# Mutations in a minibinder against dihydroneopterin aldolase

The target is a bacterial dihydroneopterin aldolase: MTPTISIVDLQLLCHIGVPATERAQPQKLLCTAIVPVPNLKKAAQTDNLTHTLNYFNLSQLLRRTAQAKERKLIETLAADLAHAALQQFPIPWIEIEIKKFILPKTRHVSLQARFLRPKSKSHRR

The starting minibinder has 63 residues: MVEFIFRVITEDEELRKKEVEEFLKRQKSYGAEIIAVAISKKDGIYEAAIYIKSKNFPTALLN

Backbone model:
């Protein structure tokens, strides 16, 4: 398996939840994103961002995508984040974990999934 | 085909039961395959992990 870069517990401010009252106020959710490094050997040899993933830009994309609209389900949020990342970065897959903290006496509820780039568009990482 | 894991970690056993039941009901309505449900308790903490396989997880059912 190729090496990966992880963004761990990125804070997302989200209007999310099935009840409208829950969606009215932003919630802090935590997102972990894991992506493959497309060319670790070449990036290390040249010390050049053009041969590796720009994780700062990825983190900003995830934050903007999370704030762009209201959602009911963390499943939808995870899918939207993955779609945005796959659309704007040349990566074959992204793994997303979302932790939500709205429930009393609960550490979290979470969803974790790996989203693959569609086969018809996959030709380089 | 997408495989995903839903988890709840809580001090409230009845809340764990409710979240598991609601999640499973929602996934079955989407036609998703339930691979496994793992239930555990340690030191007053109730956990569940639900492993799902779905052909159309985000594009067909949620958006």
């Amino acid at each position: 398996m190729t090496p990966t870069i992880s963004i761990v517990d990125l804070q997302l401010l989200c209007h999310i939840g099935v009840p409208a009252t829950e969606r009215a106020q932003p919630q802090k959710l935590l997102c972990t994103a894991i992506v493959p490094v497309p060319n670790l050997k070449k990036a290390a040899q040249t010390d050049n961002l053009t041969h590796t993933l720009n994780y700062f830009n990825l983190s900003q994309l995830l934050r903007r995508t999370a704030q762009a609209k209201e959602r009911k389900l963390i499943e939808t949020l995870a899918a939207d984040l993955a779609h945005a990342a796959l659309q704007q970065f040349p990566i074959p897959w992204i793994e997303i974990e979302i932790k939500k903290f709205i429930l009393p006496k609960t550490r979290h509820v979470s969803l974790q999934a790996r989203f693959l780039r569609p086969k018809s568009k996959s030709h380089r990482r | 085909m997408v495989e995903f894991i839903f988890r709840v970690i809580t001090e409230d056993e009845e809340l764990r039961k409710k979240e598991v039941e609601e999640f499973l009901k929602r996934q079955k309505s989407y036609g998703a395959e339930i691979i496994a449900v793992a239930i555990s308790k340690k030191d007053g903490i109730y956990e569940a992990a639900i492993y799902i396989k779905s052909k159309n997880f985000p594009t067909a059912l949620l958006n």

The site centres on a target strand, Arg107 to Leu116, with which the binder's first strand pairs through backbone hydrogen bonds. Target Val109, Leu111, Ala113 and Phe115 form a hydrophobic surface along it. The binder's first helix runs from target Leu103 and Pro104 to target Leu73 and Glu75. All structures and binding outcomes here are computed, not measured.

## p.Arg26Lys

If the binder acquires p.Arg26Lys, the complex is predicted to be far less stable, so the start remains the running best. Binder Arg26, in the first helix, lies against target Leu73 and forms a salt bridge with Glu75. The mutant cannot be placed reliably on the target. Lysine keeps the charge, which suggests that arginine's reach or broad guanidinium group matters.

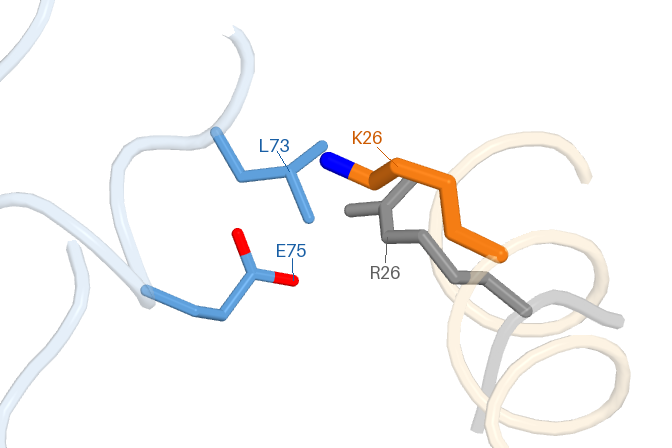
The p.Arg26Lys mutation, with the old side chain gray, the new one orange, and target Leu73 and Glu75 blue. These views use one predicted model apiece and draw its polar contacts as dashes; the text counts only contacts that most of the models share.

## p.Phe4Val

By prediction, p.Phe4Val is a gain for binding, and it is carried forward. Valine keeps this first-strand position in contact with target Leu111 and Ala113, while binder Phe57 now also reaches Leu111. A β-branched residue suits a strand, and its smaller size may let neighbours settle closer.

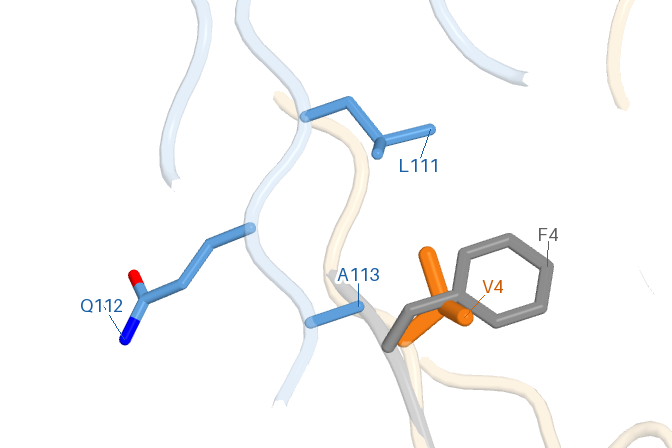
The p.Phe4Val mutation beside target Leu111, Gln112 and Ala113.

## p.Leu15Ile

Against the running best, p.Leu15Ile is predicted to give a better binder, and it too is kept. This helix residue shifts from target Leu103 to Pro104, and binder Glu19 gains contact with target Val109. Both side chains are hydrophobic and equal in size, so shape probably accounts for the gain.

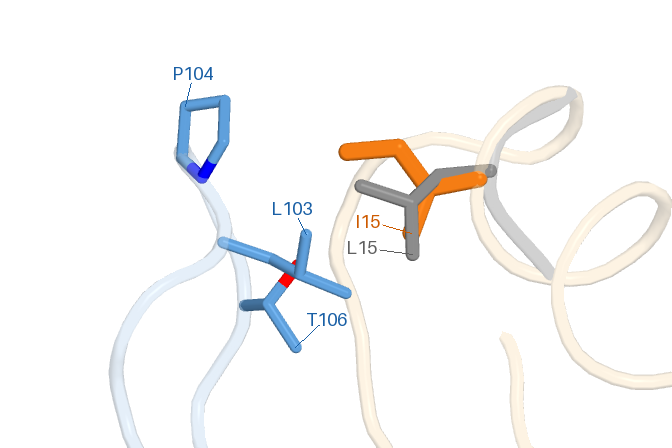
The p.Leu15Ile mutation beside target Leu103, Pro104 and Thr106.

## p.Val4Asn

Modelled binding with p.Val4Asn worsens sharply, and valine stays. Asparagine still touches target Ala113 and hydrogen-bonds to the Arg114 backbone, but loses Leu111. Among other shifts, binder Val2 and Phe57 leave target Phe115. A polar amide seems poorly suited to a surface that accepts both phenylalanine and valine.

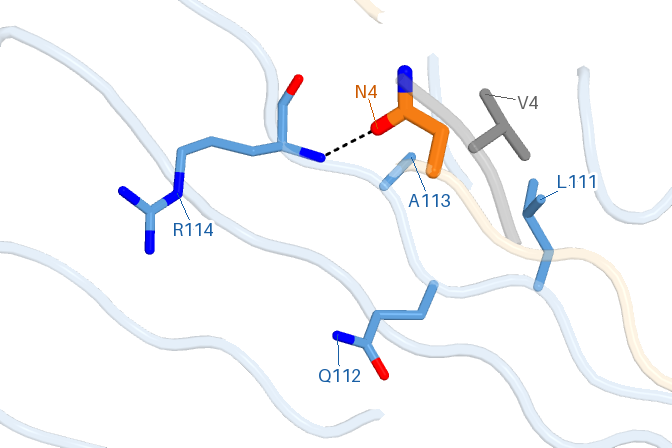
The p.Val4Asn mutation beside target Leu111 through Arg114.

## p.Glu47Arg

With p.Glu47Arg, computed binding comes out about equal to the running best, which stands. Binder Glu47, in the third strand, has no consistent target contact, whereas arginine brings a like charge near target Arg107. Any repulsion may be weak, or offset by new packing of binder Ile5 against target Gln112.

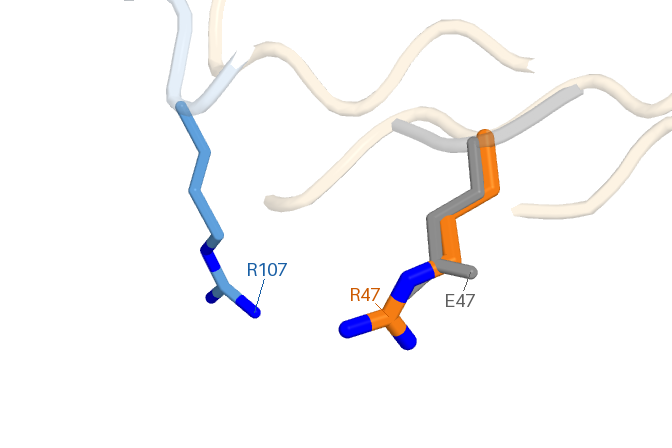
The p.Glu47Arg mutation near target Arg107.

## p.Val8Ser + p.Arg26Leu + p.Ala60Trp

Given p.Val8Ser + p.Arg26Leu + p.Ala60Trp, the complex is expected to be far less stable, and the mutant is set aside. No reliable bound arrangement emerges. Serine replaces a hydrophobic partner of target Val109, leucine cannot form the salt bridge to target Glu75, and tryptophan enlarges a loop position that had no regular contact. Their effects cannot be separated.

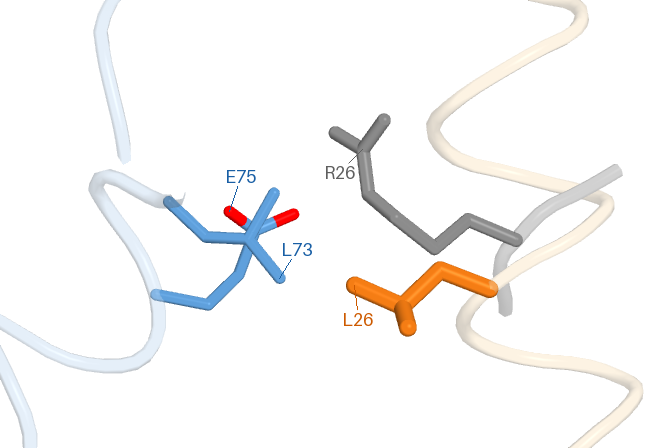
The p.Arg26Leu mutation beside target Leu73 and Glu75.

## p.Phe6Tyr + p.Glu11Asp + p.Phe57Tyr

As modelled, p.Phe6Tyr + p.Glu11Asp + p.Phe57Tyr is a large loss for binding and is not kept. Binder residue 6 moves from target Val109 to Ile74 and Leu111, and loop residue 57 loses target Phe115. Binder Asp11 and Thr10 lack the earlier hydrogen bonds to the target Lys105 backbone, and binder Ile15 leaves target Pro104. Hydroxyls on a hydrophobic face may displace the strand, although the shorter aspartate could contribute.

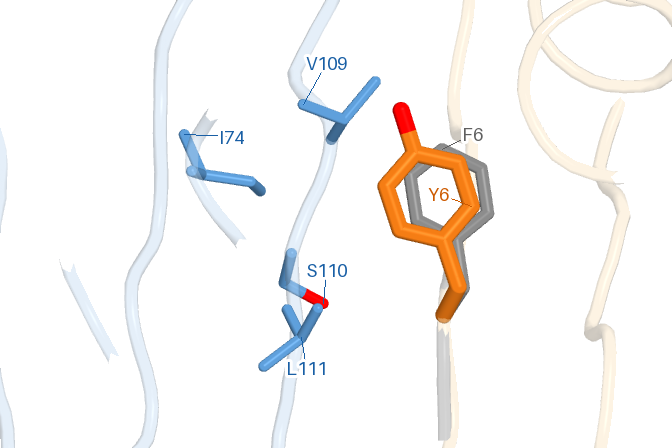
The p.Phe6Tyr mutation among target Ile74, Val109, Ser110 and Leu111.

## p.Thr59Gly

Relative to the running best, p.Thr59Gly is predicted to leave binding essentially unchanged, and it is not adopted. Binder Thr59 sits in a loop without lasting target contact, and glycine only grazes target Ala79. The side chain appears dispensable.

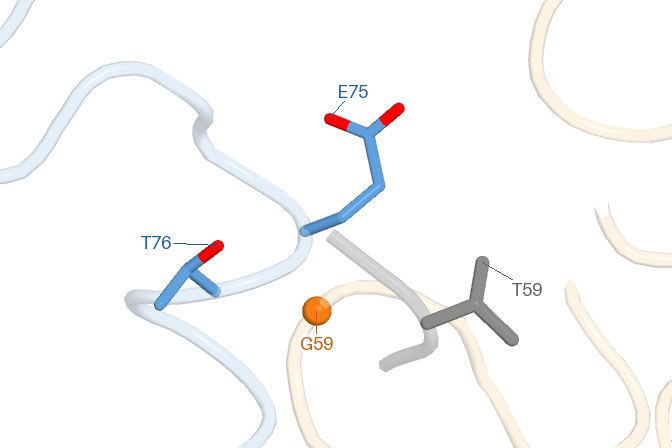
The p.Thr59Gly mutation near target Glu75 and Thr76, with the old binder overlaid on the new pose.

## p.Arg7Glu + p.Glu11Arg + p.Leu61Val

Predicted binding with p.Arg7Glu + p.Glu11Arg + p.Leu61Val worsens greatly, so the mutant is dropped. Binder positions 7 and 11 keep their backbone hydrogen bonds to target Ser110 and Lys105, respectively. However, residue 11 stops packing against Lys105, and binder residue 61 loses target Thr76. Arginine beside a lysine may be unfavourable, but neither charge reversal is tested alone.

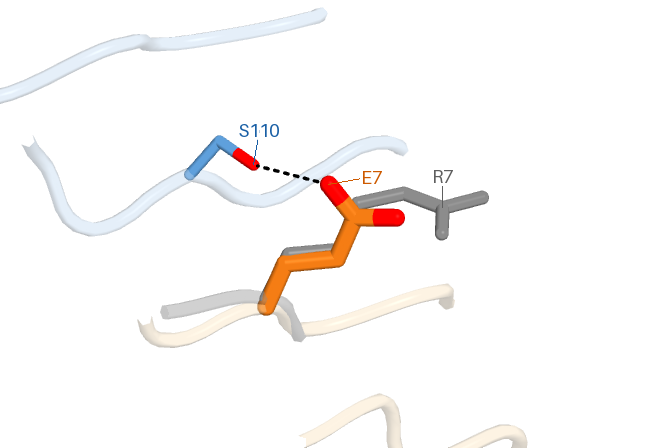
The p.Arg7Glu mutation beside target Ser110.

## p.Pro58Leu

With p.Pro58Leu, modelled binding comes out level with the running best, and proline stays. Binder Pro58, in a loop, rests against target Glu75, Thr76 and Ala79. Leucine retains only Ala79, suggesting that the other contacts contribute little.

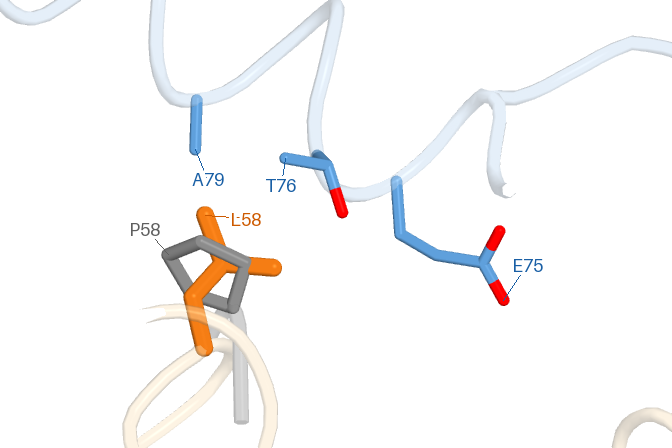
The p.Pro58Leu mutation beside target Glu75, Thr76 and Ala79.

## p.Pro58Ile

If the binder instead acquires p.Pro58Ile, the complex is predicted to be about as stable as before, and proline again stays. Isoleucine exchanges the contacts with the target helix for target Phe115. This position seems to accommodate several nonpolar shapes.

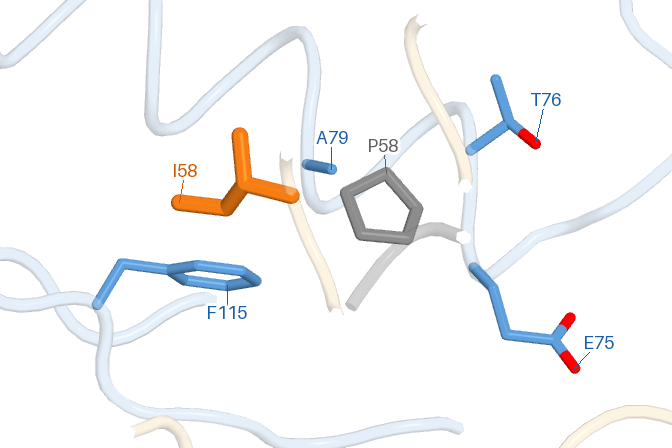
The p.Pro58Ile mutation with target Glu75, Thr76, Ala79 and Phe115.

## p.Gln27His

In the predictions, p.Gln27His makes little difference to binding and is not retained. Histidine preserves this helix position's hydrogen bond to target Glu75 and also packs against it. That may balance the contacts lost between binder Phe23 and target Glu75, and between binder Pro58 and target Ala79.

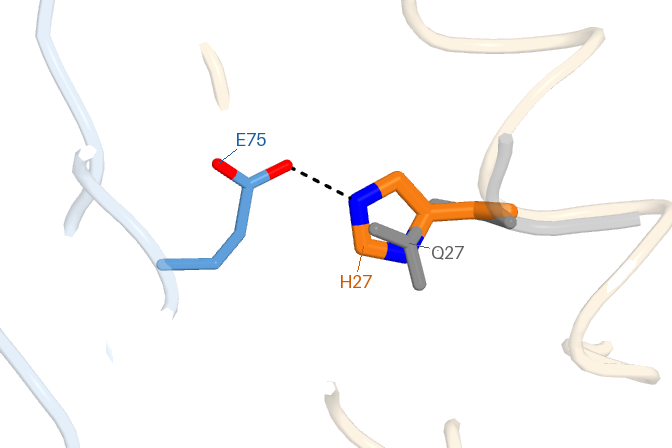
The p.Gln27His mutation beside target Glu75.

## p.Ile9Gln + p.Asp12Glu + p.Glu19Ser

Against the running best, p.Ile9Gln + p.Asp12Glu + p.Glu19Ser is predicted to give a far poorer binder and is discarded. Binder Gln9 keeps its backbone pairing but no longer packs against target His108. Binder Ser19 loses target Val109 and scarcely reaches Leu103. Binder Glu12 gains a salt bridge to target Lys105, while neighbouring Glu11 loses its packing there. The lost packing plausibly outweighs the new charge pair.

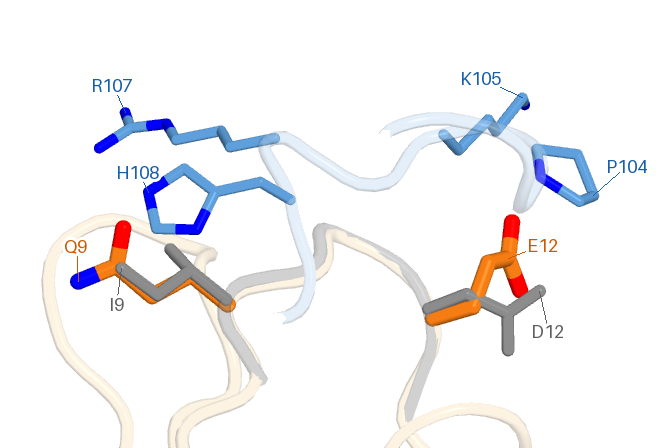
The p.Ile9Gln + p.Asp12Glu mutations with target Pro104, Lys105, Arg107 and His108.

## p.Ala60Leu

Computed binding with p.Ala60Leu holds, leaving the running best in place. Neither side chain at this loop position engages the target consistently, so the added hydrophobic surface probably goes unused.

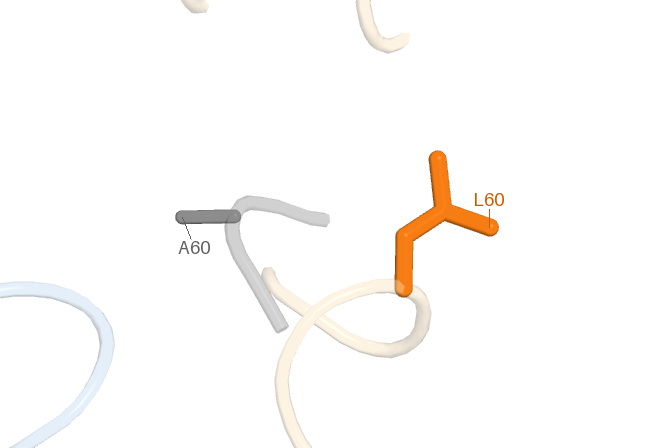
The p.Ala60Leu mutation, with the old binder overlaid on the new pose and no target residue close enough to draw.

## p.Glu11Ser + p.Phe23Tyr + p.Arg26Tyr

With p.Glu11Ser + p.Phe23Tyr + p.Arg26Tyr, predicted binding comes out far weaker than for the running best, which stands. Binder Tyr26 still meets target Leu73 but has no salt bridge to Glu75, although binder Tyr23 adds a hydrogen bond to that glutamate. Binder Ser11 trades packing against target Lys105 for a further hydrogen bond to its backbone. A neutral hydrogen bond may substitute poorly for the salt bridge, though no single cause is isolated.

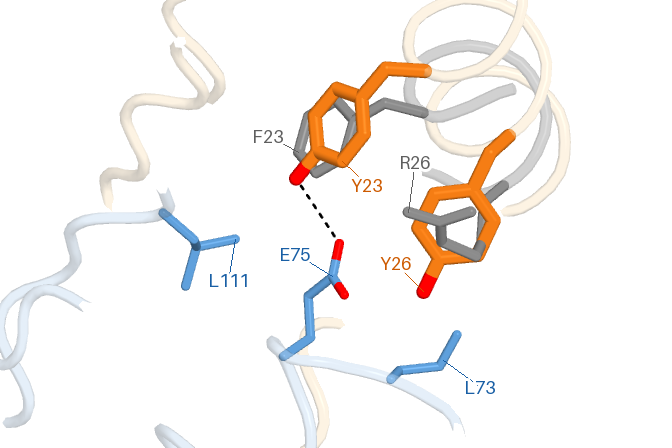
The p.Phe23Tyr + p.Arg26Tyr mutations with target Leu73, Glu75 and Leu111.

## p.Ala36Glu + p.Ile50Val + p.Leu61Ile

Once the binder acquires p.Ala36Glu + p.Ile50Val + p.Leu61Ile, the complex is predicted to be more stable, and this mutant becomes the running best. Binder positions 36 and 50, in the second and third strands, have no persistent target contact before or after. Binder residue 61 loses target Thr76, and binder Gln27 loses its hydrogen bond to target Glu75. The contacts do not explain the gain.

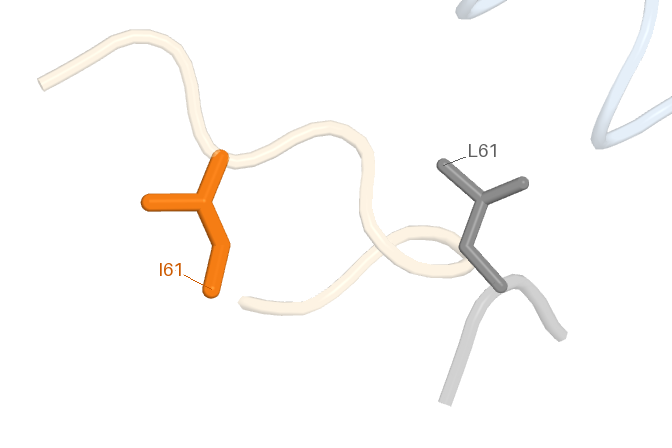
The p.Leu61Ile mutation, with the old binder overlaid on the new pose and no target residue close enough to draw.

## p.Val2Pro + p.Arg26Leu + p.Pro58Tyr

As computed, p.Val2Pro + p.Arg26Leu + p.Pro58Tyr is a loss for binding and is not kept. Binder Pro2 leaves target Phe115 and only brushes Arg114, while binder residue 58 moves from target Glu75 to Phe115. Binder Leu26 keeps target Leu73 but forfeits the salt bridge. That is a likely contributor, although leucine here evidently does not always prevent a bound model.

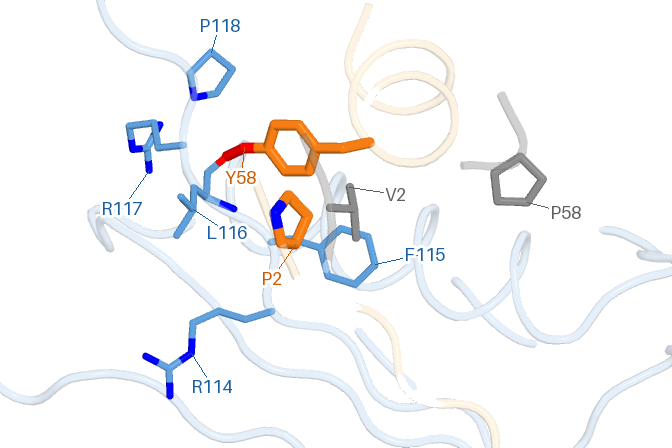
The p.Pro58Tyr + p.Val2Pro mutations with target Arg114 through Pro118, the old binder overlaid on the new pose.

## The final design

The overall best carries p.Phe4Val + p.Leu15Ile + p.Ala36Glu + p.Ile50Val + p.Leu61Ile. It is predicted to bind far better than the start, through a confidently modelled interface.

Its sequence is: MVEVIFRVITEDEEIRKKEVEEFLKRQKSYGAEIIEVAISKKDGIYEAAVYIKSKNFPTAILN

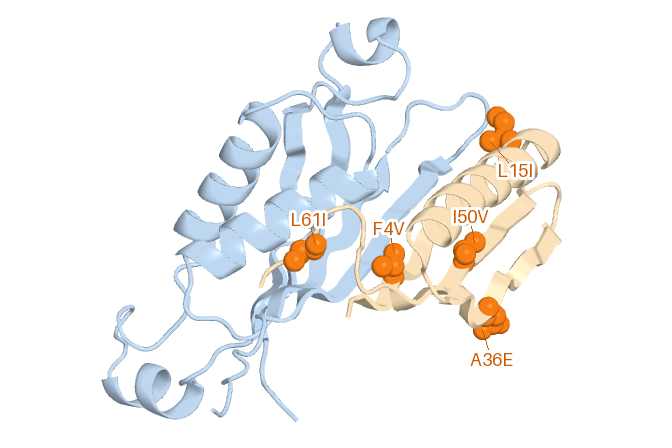
The final complex, with the target pale blue, the binder pale orange and side chains that differ from the start as orange spheres.

## What the target wants from a binder

The predictions favour a binder strand paired through residues 5, 7, 9 and 11 with the target backbone between Lys105 and Gln112. Nonpolar binder side chains cover the adjacent surface: Phe6 and Val8 on target Val109, Val4 on target Leu111 and Ala113, and Val2 and Phe57 on target Phe115. At position 4, valine is preferred to phenylalanine and strongly preferred to asparagine.

In the binder helix, they favour isoleucine at 15, against target Pro104, and arginine at 26, paired with target Glu75. Every mutant replacing that arginine is predicted to bind worse, even with lysine. Binder positions 27, 47 and 58 to 60 tolerate the single substitutions tried, without benefit. The combined mutants argue, less conclusively, against adding hydroxyls to the hydrophobic face, reversing the charges at 7 and 11, or giving up the packing of binder Ile9, Glu11 and Glu19.